The binder, a nanobody, covered a largely helical surface and an adjoining loop on a DUF4913 domain-containing protein from an unclassified Streptomyces. All structures and outcomes described here were computed, and none was measured.

Target sequence: MEGSAYAHSLRQLTLWTHHVLLPVYGREVTSAAPWCARWWEHPEAVALLHGLWLAWGDLTGPGSTMTGPANWHRDYLYNVLDHLRAPQGPFAGCKPNTHRPKESPTVAAVDPFGPVPPPA

Starting nanobody sequence: QVQLQESGGGLVQAGDSLRLSCTTSGSTYIIKAIGWFRQAPGEEREFGASITYSGRTNYADSVKGRFTISRDNAKNTVYLQMNSLKAEDTAVYYCAALVNPLGLGRGEFDYWGQGTQVTVSS

Here is the predicted structure of the unmutated complex.
């Protein structure tokens, strides 16, 4: 996705999440089932919600089967919400007004495919 | 709360190509898909093609192979490329939005453009 197309898609995702998804499927925020008010600052949440949003259009839009809405709920919605709201998931430690950035695991600085050795 | 505006219609010769545009505005985040429909004089409105935000397409048999629907999400625009036009393609072409703002299920095409005339002469 190019820069302006990505920015447009992210804005549409945010509007969809806030005005379509959460009003219907949002639930009480607790430490056992967290939700970050600044979810867009969690890359895992963006990736999961982006996939959920696209699947929503495809499975409940034109050309989908009569079971498309049920498949969306079963295969995408509940899976994504369960992952996002897991006690040790991407929103763990976020409070209603406080975003807590997540630390990535340490990775080695070396390139595993490093430069080609010079000829003998 | 969604507005649609068609453009690109006109008079062309049989065998020519034409590209229609549909620009959306307003609460576009409620849109599941954009569809193109057409209505010839004295006939009922007929589905032609649709596209979801992800780019998944659906075509009526009458236009498969000659028409291609595409979108430019950055411009909020959906295109209908019409190739090898025939006199029977003469119609008013409408774009419409399939929405489901807070409901469940598949939604309906509730928002429509004003239409653009396509006339194919022999």
């Amino acid at each position: 996705m190019e820069g302006s197309a990505y920015a447009h898609s992210l804005r549409q995702l945010t509007l969809w999440t806030h005005h379509v998804l959460l009003p219907v499927y949002g639930r009480e925020v607790t430490s056992a089932a967290p939700w970050c008010a600044r979810w867009w600052e969690h890359p895992e949440a963006v990736a999961l919600l982006h996939g959920l949003w696209l699947a929503w259009g495809d499975l409940t839009g034109p050309g989908s089967t009569m079971t498309g809405p049920a498949n969306w709920h079963r295969d995408y919605l509940y899976n994504v919400l369960d992952h996002l709201r897991a006690p040790q998931g991407p929103f763990a430690g976020c409070k209603p007004n406080t975003h807590r950035p997540k630390e990535s695991p340490t990775v080695a600085a070396v390139d595993p495919f490093g430069p080609v050795p010079p000829p003998a | 709360q969604v507005q649609l505006q068609e453009s690109g219609g006109g008079l062309v010769q049989a065998g020519d190509s034409l590209r229609l545009s549909c620009t959306t505005s307003g609460s576009t985040y409620i849109i599941k898909a954009i569809g193109w429909f057409r209505q010839a004089p004295g006939e009922e409105r007929e589905f032609g093609a649709s596209i979801t935000y992800s780019g998944r397409t659906n075509y009526a048999d009458s236009v498969k192979g000659r028409f291609t629907i595409s979108r430019d999400n950055a411009k909020n625009t959906v295109y209908l490329q019409m190739n090898s036009l025939k006199a029977e393609d003469t119609a008013v072409y409408y774009c419409a939005a399939l929405v489901n703002p807070l409901g469940l299920g598949r939604g309906e095409f509730d928002y429509w453009g004003q239409g653009t005339q396509v006339t194919v002469s022999s």

Residues are numbered sequentially along each chain, not by an antibody scheme. In the starting model, CDR1 placed T28 at target Q12, Y29 against target L15, W16, H19 and V20, and K32 against target W56 and T60. In CDR2, Y53 met target H8 and W53, while T52, S54 and R56 hydrogen-bonded to target D58. Binder A33, S50 and L98 surrounded target P62, and R106 of CDR3 reached target T60, S64 and P69. Each variant altered the binder and was compared with the baseline, the best design up to that point.

L102→R, in CDR3, left predicted affinity about the same. The leucine had only grazed target V24, and the arginine merely brushed P23 and V24. Neither side chain had much purchase on the target, and the starting design remained the baseline.

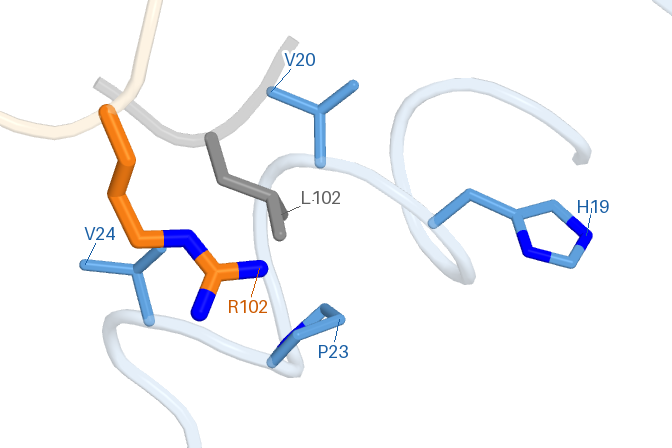
L102→R near target H19, V20, P23 and V24, with the old side chain gray, the new one orange and target residues blue. In every panel, a dashed line is a polar contact in that particular model; some don't hold up in repeat predictions, and the text doesn't count them.

Y53→N, in CDR2, ranked worse. The tyrosine had packed against target H8 and W53 and hydrogen-bonded to H8. Asparagine still touched target W53 and bonded to its backbone, but lost H8. The short amide apparently could not replace a ring that spanned both residues.

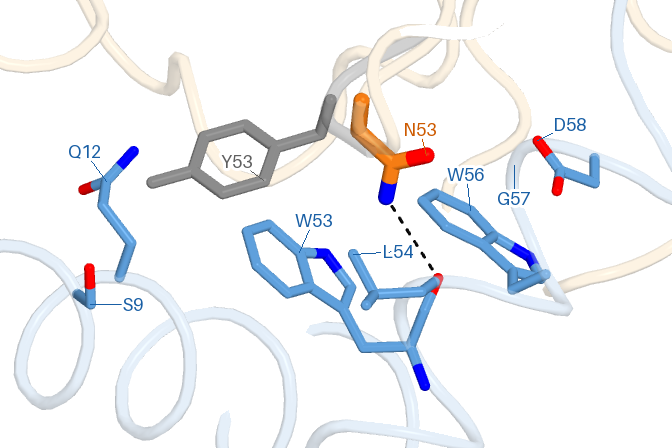
Y53→N with target Q12, W53, L54 and W56 among the residues shown.

With N58→Y, also in CDR2, predicted affinity fell sharply. The asparagine had made only glancing contact with target G63, yet the variant could not be placed on the target with confidence. A bulky ring may have crowded the target loop, although so faint an original contact does not establish the cause.

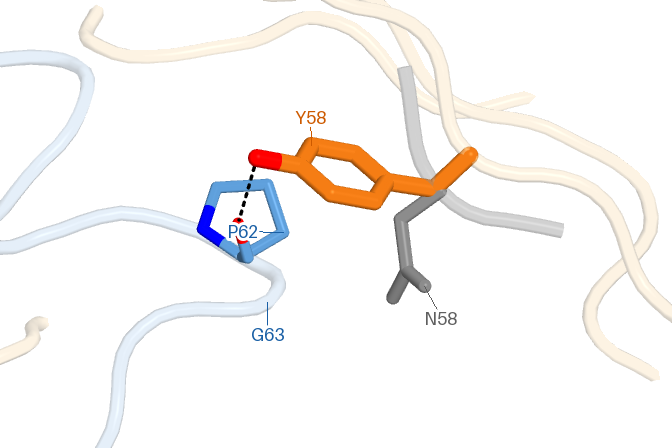
N58→Y beside target P62 and G63.

P101→G, in CDR3, outperformed the baseline in silico. The proline had scarcely reached target V20, and glycine made no consistent contact. The gains lay nearby: binder N100 now packed against target W56, L104 against target V20, and the G103 backbone hydrogen-bonded to target Y25. Removing proline's backbone constraint probably let the loop settle more closely. This variant became the baseline.

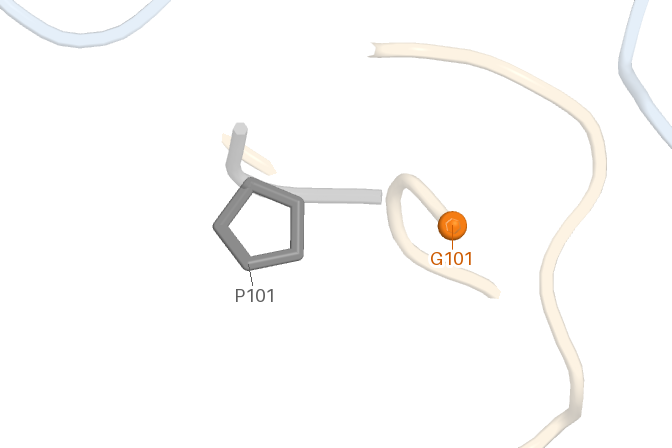
P101→G, with the old binder laid onto the new pose and no target residue close enough to draw.

L102→R, now alongside G101, scored below the baseline. Neither leucine nor arginine held a contact with the target, but a hydrogen bond from the binder's L104 backbone to target W56 disappeared. The effect was presumably indirect, through the shape of CDR3, and leucine was retained.

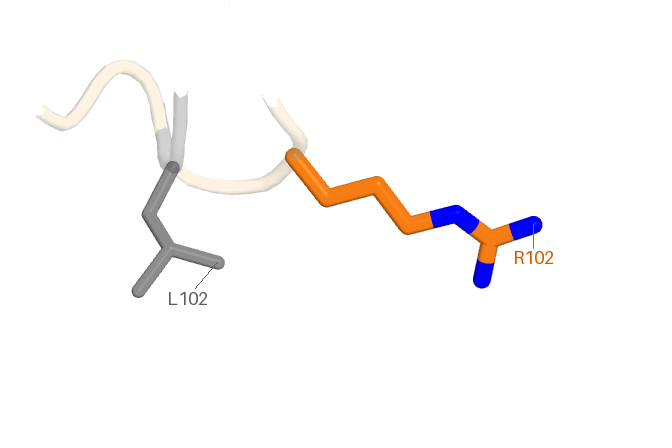
L102→R in the G101 background, with no target residue near enough to show.

The predicted effect of K32→D, in CDR1, was strongly negative. Lysine had lain along target W56, G57 and T60, hydrogen-bonding to T60, including its backbone. With aspartate, no reliable complex emerged. A short acidic side chain offers neither lysine's long hydrocarbon stem nor its hydrogen-bond donor, and either loss could have mattered.

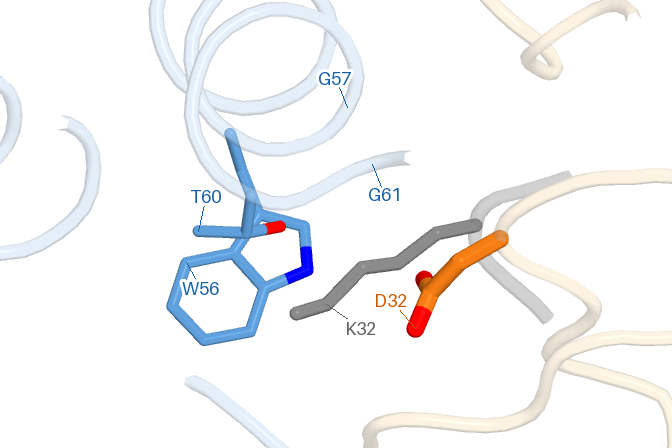
K32→D among target W56, G57, T60 and G61.

S54→G, in CDR2, ranked far worse. Serine had rested against target L54 and hydrogen-bonded to target D58, whereas the glycine variant had no dependable binding pose. Glycine removes the hydroxyl and loosens the backbone, so the loss may have reflected both the missing bond and a less ordered loop.

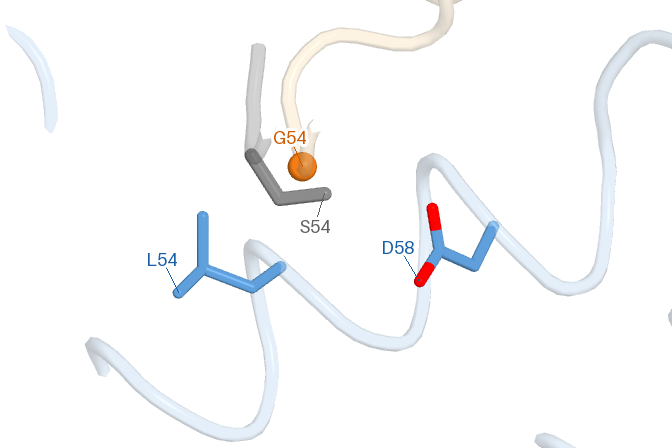
S54→G next to target L54 and D58.

G103→P, in CDR3, underperformed in silico. The glycine backbone had bonded to target Y25, while proline kept no stable contact. Neighbouring L104 also lost its packing against target V20 and its backbone bond to target W56. Proline lacks an amide hydrogen and restricts backbone angles, which plausibly disturbed this whole stretch.

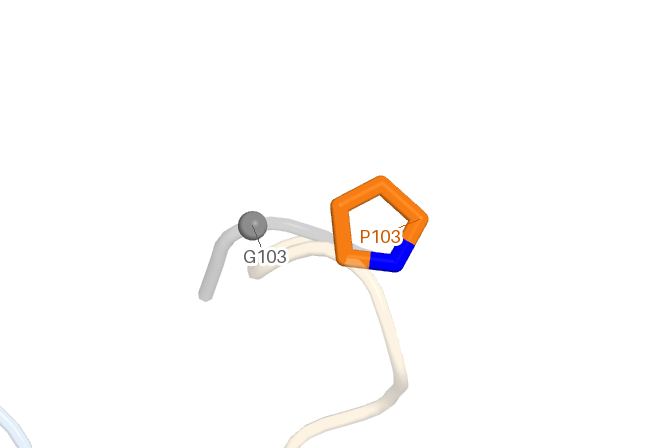
G103→P, with no target residue within drawing range.

Predicted affinity fell with R56→I in CDR2. Arginine had packed against target D58, bonded to its backbone and formed a salt bridge with its carboxylate. Isoleucine preserved only the packing. Elsewhere, binder S50, S54 and G103 lost contacts with target P62, L54 and Y25, respectively. A hydrophobic side chain seemed a poor partner for this acidic spot.

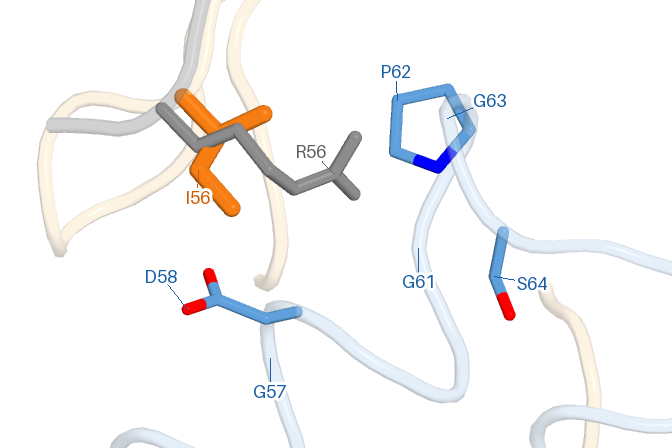
R56→I near target G57, D58 and the G61 to S64 loop segment.

K32→L scored far below the baseline. In place of lysine's packing on target W56, G57 and T60 and its bonding to T60, there was no trustworthy pose. Since leucine is uncharged, aspartate's negative charge could not be the whole story at this position. Lysine's reach and amino group were the likelier requirements.

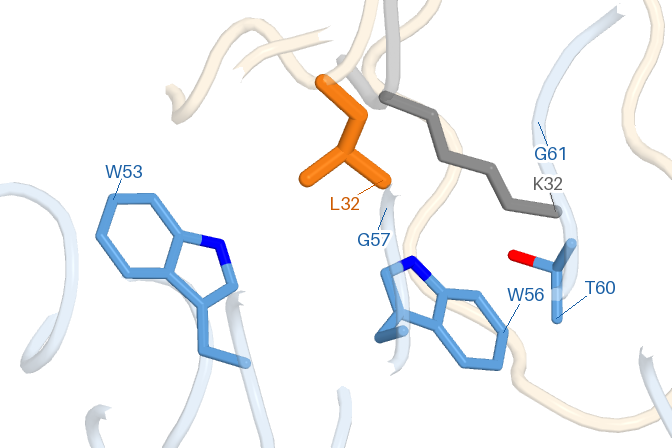
K32→L with target W53, W56, G57, T60 and G61.

For L98→A, in CDR3, the predicted effect was positive. Alanine packed against target P62 as leucine had. Binder K32 gained packing with target G61, and T52 with target D58, while the contacts of S50 with target P62, N100 with target W56 and G103 with target Y25 lapsed. The smaller side chain may have allowed a snugger seat for the target loop. A98 joined G101 in the baseline.

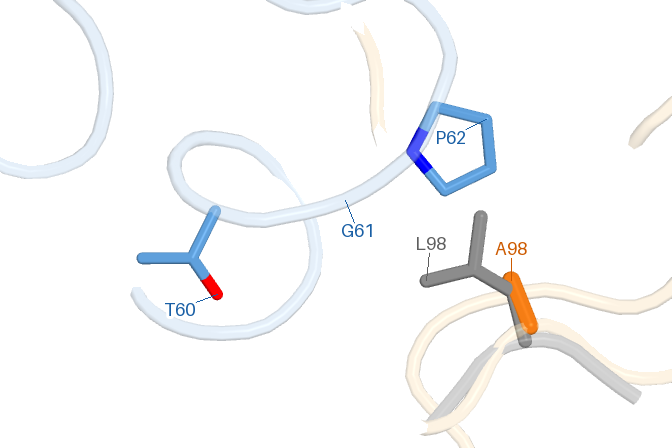
L98→A beside target T60, G61 and P62.

Y29→R, in CDR1, underperformed by a wide margin in silico. Tyrosine had covered target L15, W16 and H19, and the arginine variant yielded no confident placement. That largely hydrophobic, aromatic patch probably suited a flat ring much better than a flexible, charged chain.

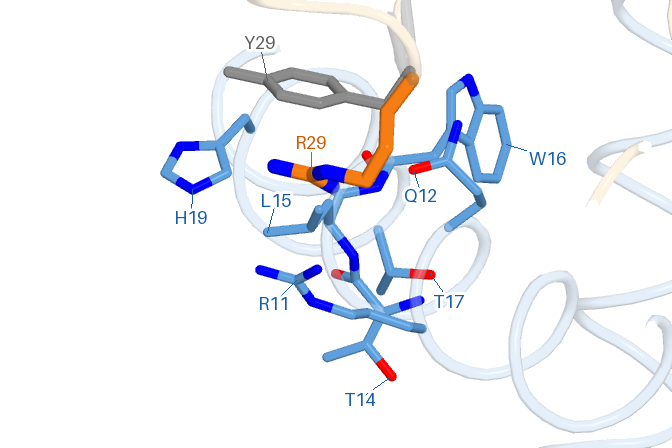
Y29→R, with the variant laid onto the earlier design's pose near target Q12, L15, W16 and H19.

K32→N brought a steep fall in predicted affinity. Lysine had been packing against target W56, T60 and G61 and bonding to T60, but with asparagine the complex could not be modelled reliably. Asparagine can donate hydrogen bonds, so polarity alone appeared insufficient. Like aspartate and leucine, it lacks lysine's length and positive charge.

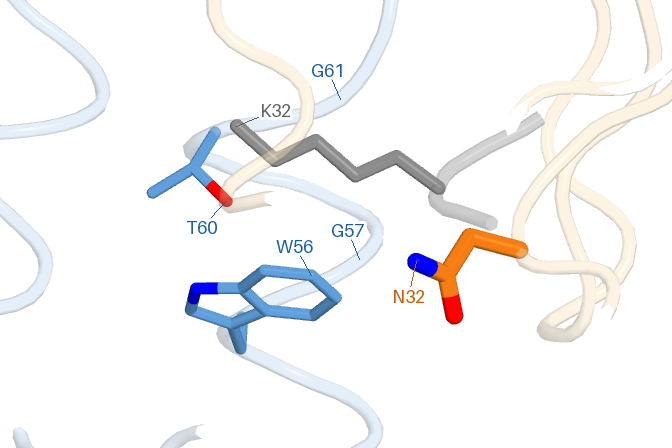
K32→N among target W56, G57, T60 and G61.

L102→R, made with both A98 and G101 present, ranked better. Again neither residue had a lasting target contact, but binder N100 regained its packing against target W56. The same substitution had been neutral in the starting design and unfavorable with G101 alone, so its effect apparently depended on the rest of CDR3. The contacts do not fully explain the reversal. R102 was carried forward.

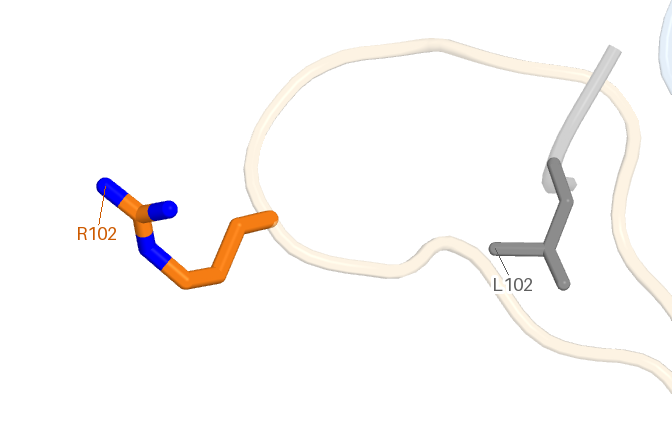
L102→R, with the old binder laid onto the new pose and no target residue close enough to draw.

L104→F, in CDR3, scored level with the baseline. Leucine had only skimmed target Y25, whereas phenylalanine packed against target V20, V24, Y25, W56 and W72. The ring suited this hydrophobic cluster chemically, but the added contact brought no predicted benefit, for reasons the contacts leave unclear. Leucine stayed.

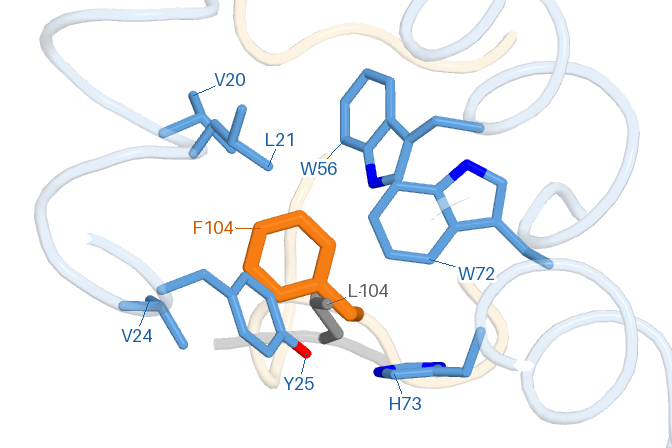
L104→F with target V20, V24, Y25, W56 and W72 among the residues shown.

The predicted effect of G105→S, in CDR3, was negative. Glycine and serine both lay at the fringe of target T60 and P69, so contacts did not account for the difference. The loop may have relied on a backbone conformation that glycine adopts more easily, and the substitution was dropped.

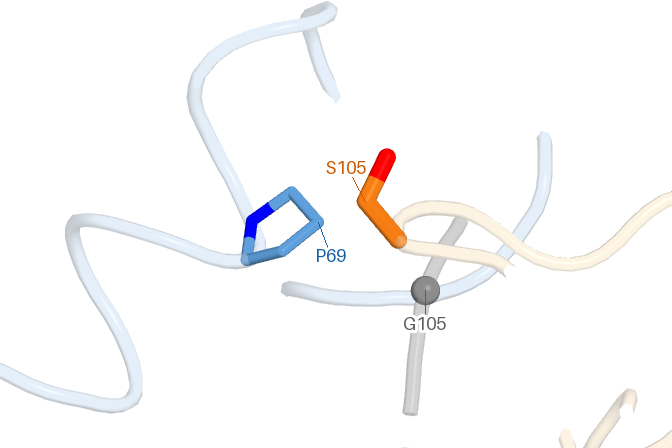
G105→S near target P69.

The best design overall was L98→A + P101→G + L102→R, which ranked far better than the start and had a confidently predicted interface. All its substitutions lay in CDR3, and only A98 consistently touched the target.

Final nanobody sequence: QVQLQESGGGLVQAGDSLRLSCTTSGSTYIIKAIGWFRQAPGEEREFGASITYSGRTNYADSVKGRFTISRDNAKNTVYLQMNSLKAEDTAVYYCAAAVNGRGLGRGEFDYWGQGTQVTVSS

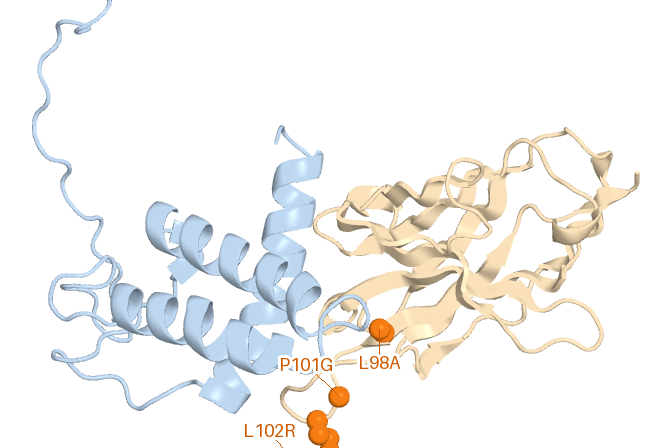
The final complex, with the target pale blue, the binder pale orange and side chains that differ from the start as orange spheres.

Against this target, the predictions favored aromatic side chains at binder position 29, over target L15, W16 and H19, and at position 53, across target H8 and W53. They favored lysine at 32, with its stem along target W56 and its polar tip able to reach T60. Target D58 was best served by hydrogen-bonding partners, notably the binder's small S54 and basic R56, alongside T52. Target P62 was enclosed by binder A33, A98, R106 and F109, with alanine preferred to leucine at 98.

In CDR3, the predictions favored glycine at 101, 103 and 105, and arginine at 102 only once A98 and G101 were both present. The largest predicted losses came from replacing binder K32, putting arginine at 29, removing the S54 side chain or placing tyrosine at 58. Asparagine at 53, isoleucine at 56, proline at 103 and serine at 105 were also disfavored, and extra hydrophobic bulk at 104 offered no predicted advantage.